The site on this nuclear transport factor 2 family protein from Pseudomonadota poses a problem of mixed chemistry. Charged side chains, greasy ones and the backbone groups of short loops lie close together, so a binder has to cover nonpolar surface without leaving polar groups stranded.

Target sequence: MSDDLHTVILAREQQRCDALLAGDIEALSGLLSERLVFAHANTNYDDKASLLARMSSGNIVYNTLRISEPRVVDLGDTALLVSRLTAGVTVGGQDKAIDNWTLSVWTQEAGEWRLVAYQPTAIPG

Starting design, an 84-residue minibinder: SFMREAAEVLQEVANASYERYLAARSPESHSRAAQRRRGEQNKRDFIALMKRKMGSGEVTEGPPSMSDAELEALFNRLVAAQIN

In silico complex, binder last:
């Protein structure tokens, strides 16, 4: 019996957030597809290896991180998650706040849900 | 542009740091203290590498030289731009 898709996808996204909060690069790596496209606002995007290099750097520390207002779109072996991501981070010794609408695309690979695409959009504030 | 060239230097530093992390990782590698040590080392490495590349002409845009303080500010600006 399969779990409800909404529940499964939210659990995977929460695991990604927990890994960021803990700085647990191995846990994060296990949630990412080798086909990952991770978009950034600075006109670059990462693949899995380059994202893990950035997240392992210690340059960005997540102090708080919350997901809210989730909506899951069922595409079968692929699911879209649209949600609001709010976070408090320390970067370069300065505290900053994140408040984004995010699109996370989760896809099944060998029976495991993995993040294959990520796109944030800043909420004007 | 200078910002693009500087971002490439930051990525080079991050890649090298990640390789060291993978080669030596342990349960302690996830600690806040370990994260901060890596971050501080990456900042120092970025400053040193930028100075070398600006001096050698591998960085082709921007001012002829930058102080440590200016390079630290540049590092912080570049890292902040990666937050999503």
């Amino acid at each position: 019996m399969s779990d409800d898709l909404h529940t499964v996808i939210l659990a995977r996204e929460q695991q990604r957030c927990d890994a960021l909060l803990a700085g647990d690069i191995e846990a994060l790596s296990g949630l990412l597809s080798e086909r990952l496209v991770f978009a950034h606002a600075n006109t670059n995007y990462d693949d899995k290896a380059s994202l893990l290099a950035r997240m392992s750097s210690g340059n960005i520390v997540y102090n708080t991180l919350r997901i809210s207002e989730p909506r899951v779109v069922d595409l079968g072996d692929t699911a879209l998650l649209v949600s609001r991501l709010t976070a408090g981070v320390t970067v370069g010794g300065q505290d900053k706040a994140i408040d984004n609408w995010t699109l996370s695309v989760w896809t099944q690979e060998a029976g495991e849900w993995r993040l294959v695409a990520y796109q944030p959009t800043a909420i004007p504030g | 542009s200078f910002m693009r060239e500087a971002a490439e230097v930051l990525q080079e530093v991050a890649n090298a740091s990640y390789e060291r992390y993978l080669a030596a990782r342990s349960p302690e590698s996830h600690s806040r203290a370990a994260q901060r040590r890596r971050g501080e080392q990456n900042k120092r490495d970025f400053i040193a590498l930028m100075k070398r590349k600006m001096g050698s002409g591998e960085v082709t845009e921007g001012p002829p030289s930058m102080s440590d303080a200016e390079l630290e500010a540049l590092f912080n600006r570049l890292v902040a731009a990666q937050i999503n």

The binder's first helix lay along the target's helical surface, its second met the stretch around target S56 and S57, and its third helix and tail reached the target's strands. Nothing was tested in the lab; both the structures and the verdicts on each variant are computed predictions. All substitutions are in the binder.

## Variant 1: R38F

R38, in helix 2, hydrogen-bonded to the backbone of target S56. With phenylalanine there, the design ranked far worse than the start and was dropped. No reliable pose emerged. A phenyl ring cannot donate a hydrogen bond, so the loss of that backbone anchor is a likely cause.

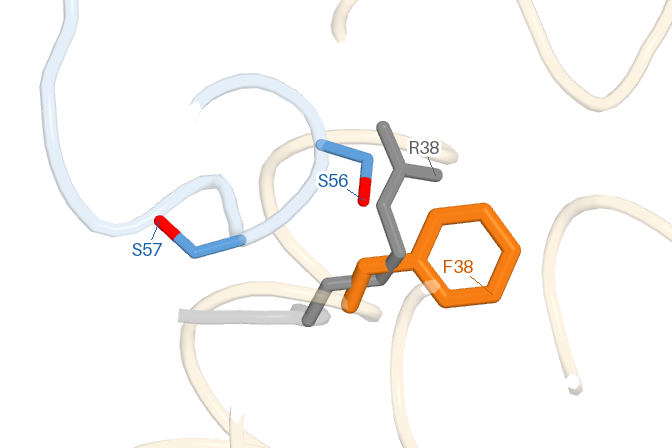
R38F near target S56 and S57, with the old side chain gray, the new one orange and target residues blue. Throughout, dashed lines are the polar contacts of just the one model drawn; a bond that most other predictions lack is treated as absent in the text.

## Variant 2: A14E/N76D/Q82M

A14 in helix 1 rested on target A53. In helix 3, N76 touched target G92, and Q82 lay against target R54 and hydrogen-bonded to it. The variant ranked better and became the current lead.

E14 formed a salt bridge with target R54 and a hydrogen bond to target N59. M82 packed against target H40 and R54, its backbone bonding to H40, while D76 only grazed target G92. Giving the arginine both a countercharge and a nonpolar neighbor plausibly helped, though no substitution can be credited alone.

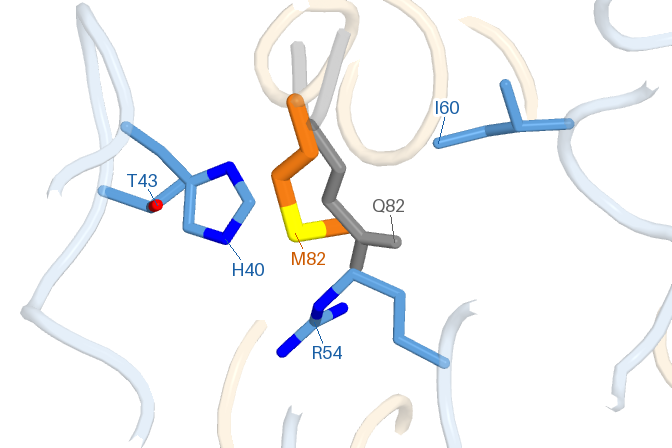
Q82M among target H40, T43, R54 and I60.

## Variant 3: Q35R

Q35, in helix 2, only brushed the target around G23, G58 and V61. Arginine ranked better and was carried forward. R35 settled against target G23, and binder R32 gained a hydrogen bond to target N63, although binder N84 stopped packing against target H40. The longer side chain may have reached the G23 loop more easily.

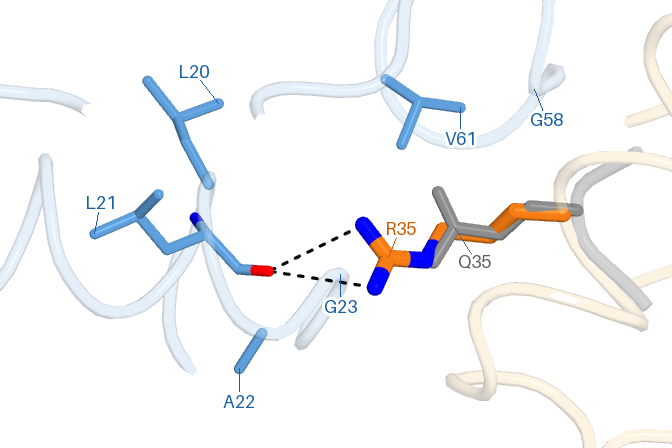
Q35R with target L21, A22, G23, G58 and V61.

## Variant 4: Y21L/H30F

Y21 in helix 1 lay against target I25, and H30 in the following loop covered target G23 and D24. Both hydrogen-bonded to target E26. The pair ranked far worse than the current lead and was discarded.

L21 kept only a faint contact with target S56, and F30 shifted onto target I25. Neither side chain can donate a hydrogen bond, which probably left the E26 carboxylate short of partners.

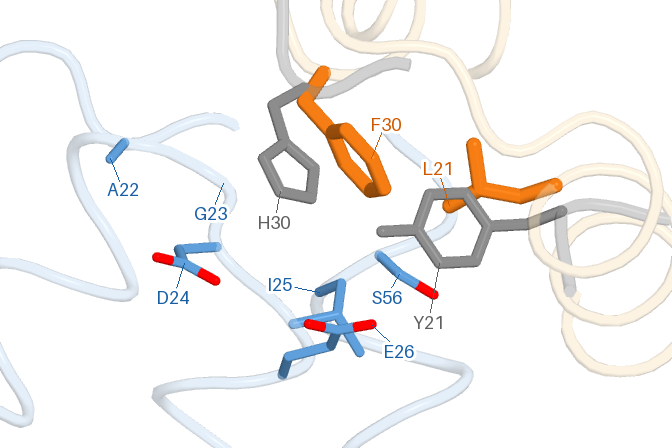
Y21L/H30F beside target G23, D24, I25, E26 and S56.

## Variant 5: E19A/N42V

E19 in helix 1 had no lasting target contact. The binder's N42, in helix 2, hydrogen-bonded to target N59 and the backbone of target S57. This variant ranked better, taking over as the current lead.

A19 stayed clear of the target, and V42 packed against target S57. The backbones of binder G39 and A81 gained hydrogen bonds to target N59 and N42, respectively, while binder E14 lost its bond to target N59 and binder N84 its bond to target H40. Valine may have allowed a closer fit, but alanine's liking for helices could also have contributed.

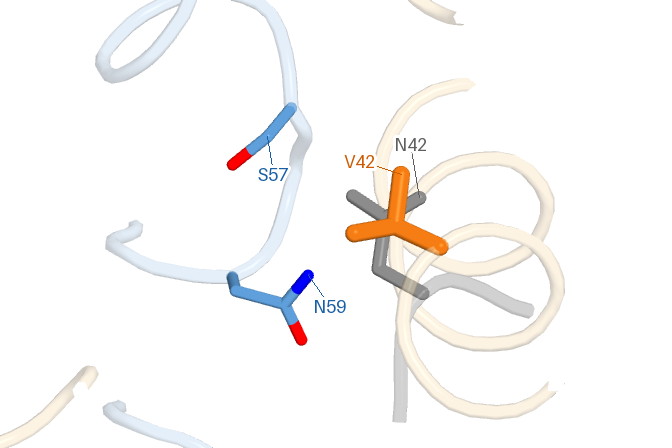
N42V next to target S57 and N59.

## Variant 6: N15D/H30N

N15 in helix 1 scarcely met target A53, while H30 covered target G23 and D24 and bonded to target E26. The design ranked worse and was not kept.

D15 remained peripheral. N30 touched target G23 and hydrogen-bonded to its backbone, but no longer engaged D24 or E26. Asparagine may have been too small to span that acidic patch, and the added negative charge at 15 could also have mattered.

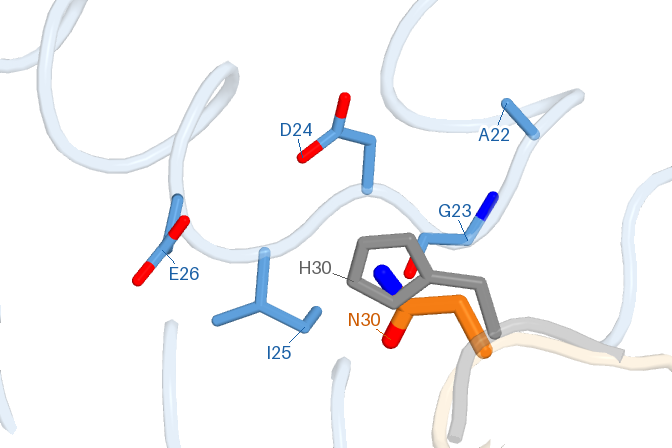
H30N facing target G23, D24 and E26.

## Variant 7: G39R/F75Y/A81D

The backbone of G39 bonded to target S57 and N59. In helix 3, F75 lay against target N59, and A81 met target N42 through packing and a backbone hydrogen bond. Together the substitutions ranked worse, leaving the current lead in place.

R39 kept the S57 bond and lay across target G58, N59 and G92, and Y75 hydrogen-bonded to target N59. However, D81 had no stable contact, and binder M82 traded target H40 and N44 for I60. The new contacts apparently did not repay the lost backbone bonds and the disturbance at the end of helix 3.

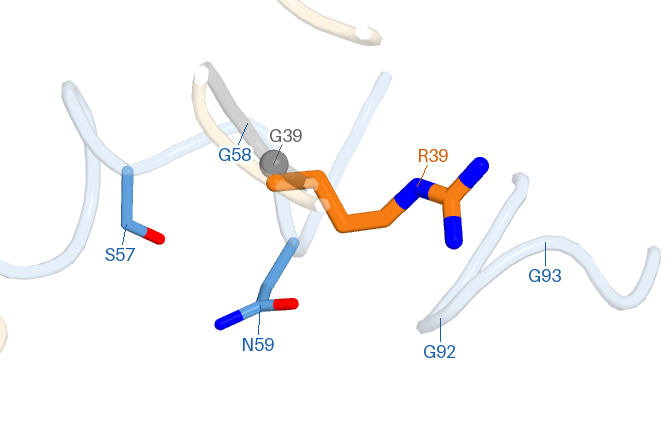
G39R with target S57, G58, N59 and G92.

## Variant 8: E14P/G39A

E14 packed against target A53 and R54 and paired with the arginine's charge; G39 made backbone bonds to target S57 and N59. The result ranked far worse and was set aside, with no trustworthy pose to inspect. Proline removes the charge and tends to break a helix, which could suffice as an explanation. Alanine's part cannot be separated.

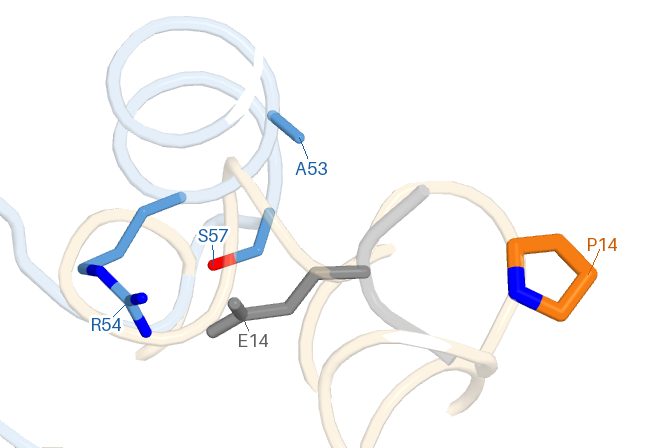
E14P laid onto the earlier design's pose, near target A53, R54 and S57.

## Variant 9: N15W/R25Q/R35Y

N15 grazed target A53, R25 in the loop after helix 1 formed a salt bridge with target E26, and R35 touched target G23. This combination ranked far worse and went no further.

W15 packed against target A53. Y35 bonded to the backbone of target M55 and I60 and lay against S56, G58 and V61. But Q25 lost touch with the target, binder H30 left target G23 and D24, and binder Y18 left target I25. Release of the region around E26 probably outweighed the aromatic gains.

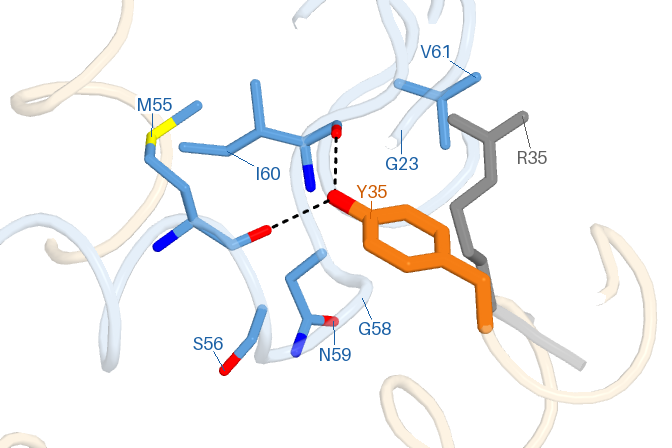
R35Y among target M55, S56, G58, I60 and V61.

## Variant 10: Q11N/R25G

Q11 in helix 1 rested on target S50, and R25 was paired with target E26. The variant ranked worse, so the current lead stood. N11 found a hydrogen bond to target R54, but G25 made no lasting contact, and binder V42 came off target S57. The missing salt bridge and a floppier loop are plausible costs.

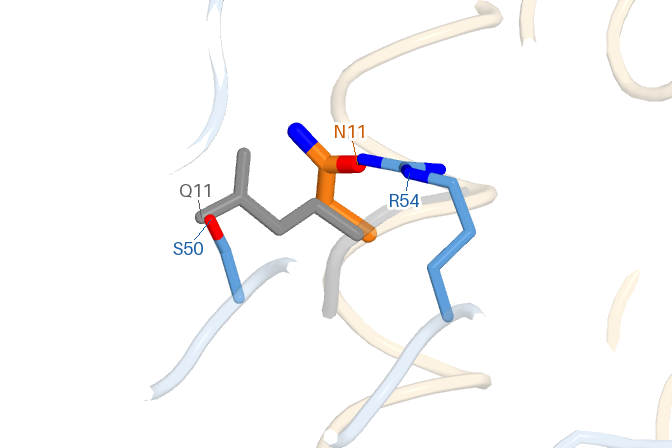
Q11N near target S50 and R54.

## Variant 11: H30K/I83D

H30 engaged target G23, D24 and E26. I83, in the binder's tail, nestled among target I60, V91, K96 and I98. Making both residues charged ranked far worse, and neither substitution was retained.

K30 formed a salt bridge with target D24, and D83 formed one with target K96. Yet the E26 bond and the isoleucine's packing were gone, as was binder F75's contact with target N59. A carboxylate is probably a poor match for this largely hydrophobic patch, even with a lysine nearby.

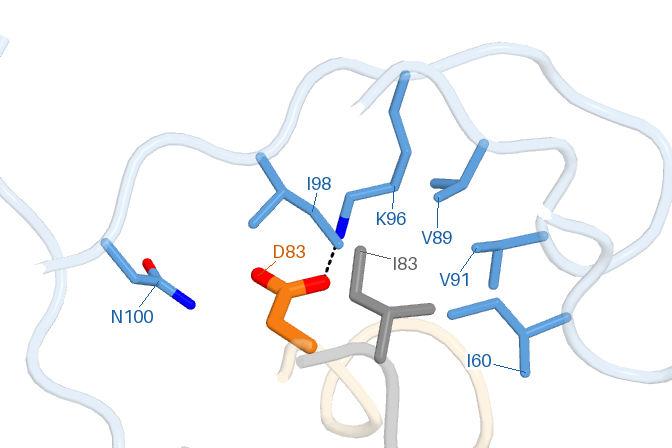
I83D with target I60, V89, V91, K96 and I98.

## Variant 12: H30F/I83V

H30 again started out against target G23, D24 and E26, and I83 against target I60, V91, K96 and I98. These substitutions ranked worse and were dropped.

F30 still covered target G23 and D24 but could not bond to E26. V83 touched target V89, V91 and I98, losing I60 and K96. Both residues kept roughly their places, so the missing donor, the shorter side chain or both may explain the decline.

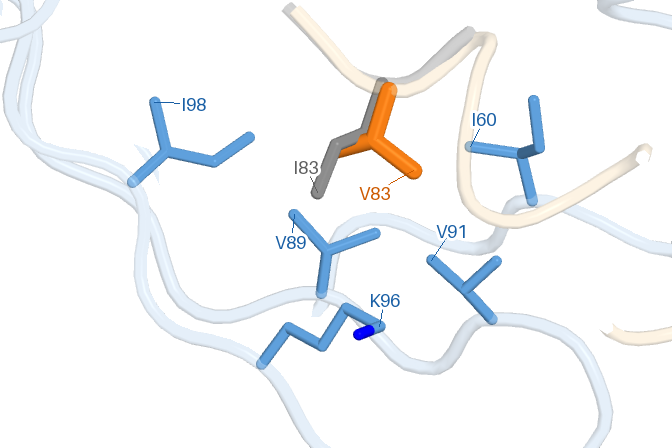
I83V against target I60, V89, V91, K96 and I98.

## Variant 13: R25Y/V42M

R25 held the salt bridge to target E26, and V42 sat against target S57. Far worse was how this variant ranked, and the current lead was unchanged.

Y25 and M42 touched the same target residues as before, but the salt bridge vanished. So did the backbone bonds from binder G39 to target N59 and from binder A81 to target N42. Beyond the lost charge, the longer methionine may have disturbed the fit.

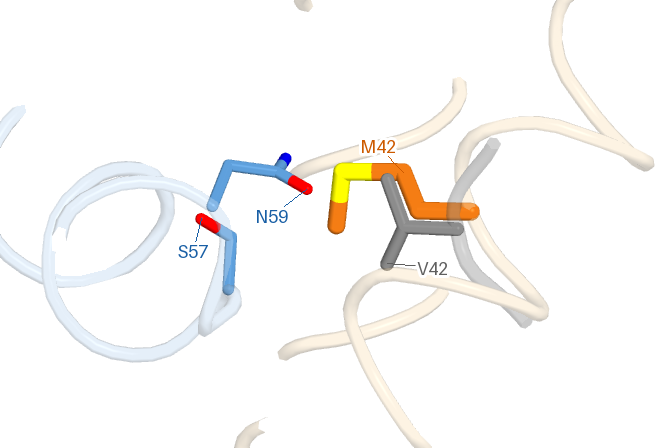
V42M beside target S57 and N59.

## Variant 14: Y18W/R25H/A80L

Y18 in helix 1 lay across target I25, L52, A53 and S56. R25 paired with target E26, and A80 in helix 3 skimmed target V91 and K96. The design ranked far worse and was abandoned.

L80 packed against target V91 and K96, but W18 lost target L52 and H25 had no steady partner. Hydrogen bonds from binder R32, G39 and A81 also disappeared. The lost salt bridge is again a suspect, and tryptophan may have fitted less well than tyrosine.

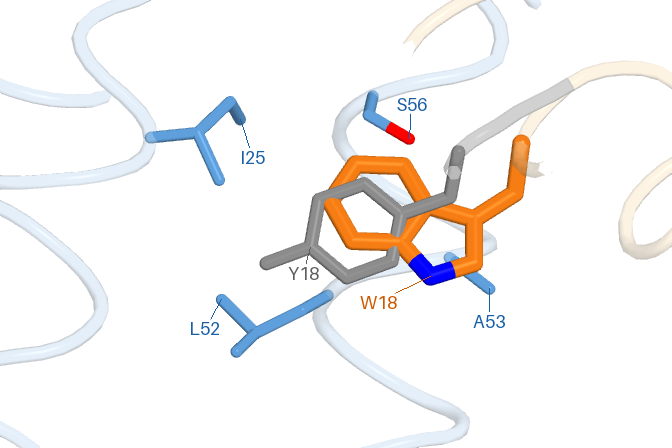
Y18W over target I25, L52, A53 and S56.

## Variant 15: L10W/Q11T

In helix 1, L10 made only glancing contact with target R54, and Q11 touched target S50. The pair ranked far worse and was not adopted.

W10 packed against target R54 and T11 hydrogen-bonded to it. Meanwhile binder E14 lost both its packing and its salt bridge with that arginine, and binder Y18 lost target I25. The new neighbors seem to have displaced a more useful partner.

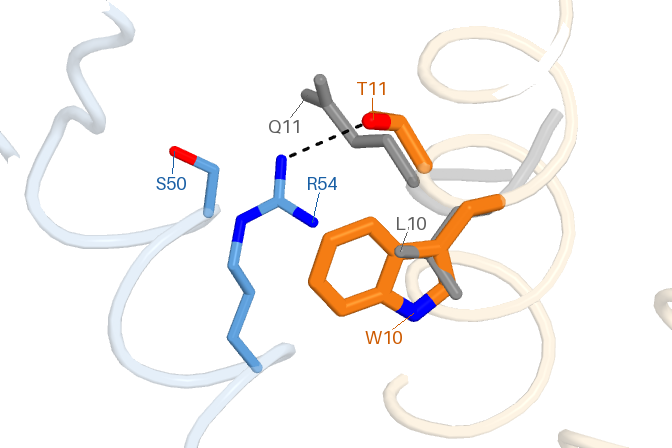
L10W/Q11T near target S50 and R54.

## Variant 16: R35Q/A80V

R35 lay against target G23, and A80 hardly reached target V91 and K96. The variant ranked about the same, so the current lead was kept.

Q35 returned to its loose contacts, and V80 packed against target V91. Binder R32 gave up its bond to target N63 but bonded to the backbone of target L21 and touched V61. Since arginine at 35 had helped on its own, valine may have offset its loss, or the arginine may have mattered less by this stage.

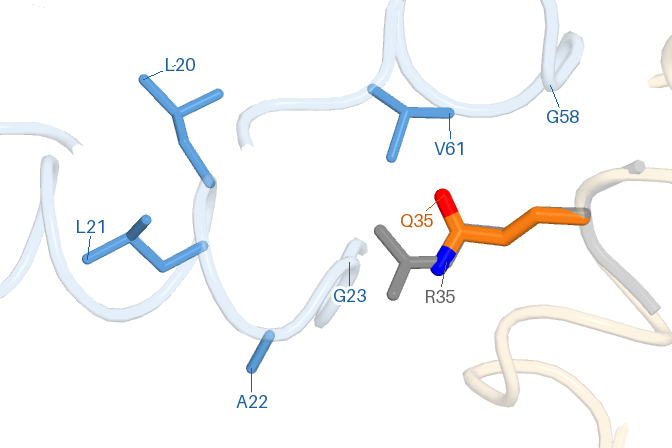
R35Q with target L21, A22, G23, G58 and V61.

## What the target wants

The best design overall was variant 5, carrying A14E/E19A/Q35R/N42V/N76D/Q82M. It ranked far better than the start, and its interface was predicted with confidence.

Final sequence: SFMREAAEVLQEVENASYARYLAARSPESHSRAARRRRGEQVKRDFIALMKRKMGSGEVTEGPPSMSDAELEALFDRLVAAMIN

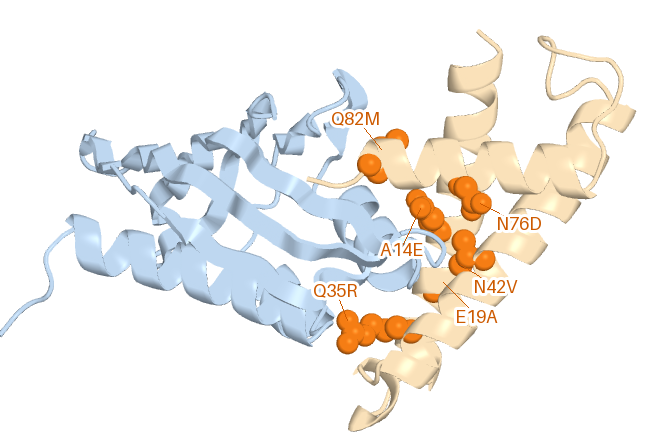
The final complex, with the target pale blue, the binder pale orange and side chains that differ from the start as orange spheres.

Most substitutions came in groups, so preferences at single positions are largely inferred. The predictions favor a positive charge and hydrogen-bond donors around target E26, supplied by binder R25, Y21 and H30. Every variant that replaced any of these ranked worse or far worse. Nearby, binder Y18 provides an aromatic face for target I25, L52 and A53. Target R54 appears to suit an acid at binder position 14 and a flexible nonpolar side chain at 82.

In helix 2, the predictions favor arginine at 38 for the backbone of target S56, glycine at 39 and compact valine at 42. R32 supplies further hydrogen bonds, while arginine at 35 seems helpful but replaceable. At the other end, they favor binder F75 and V79 against target N59, small A81 against target N42, and isoleucine at 83 for the hydrophobic strand surface.

The things to avoid, on these predictions, are phenylalanine at 38, proline within helix 1, acids at 81 or 83, and bulky additions that win new contacts at the expense of established salt bridges or backbone hydrogen bonds.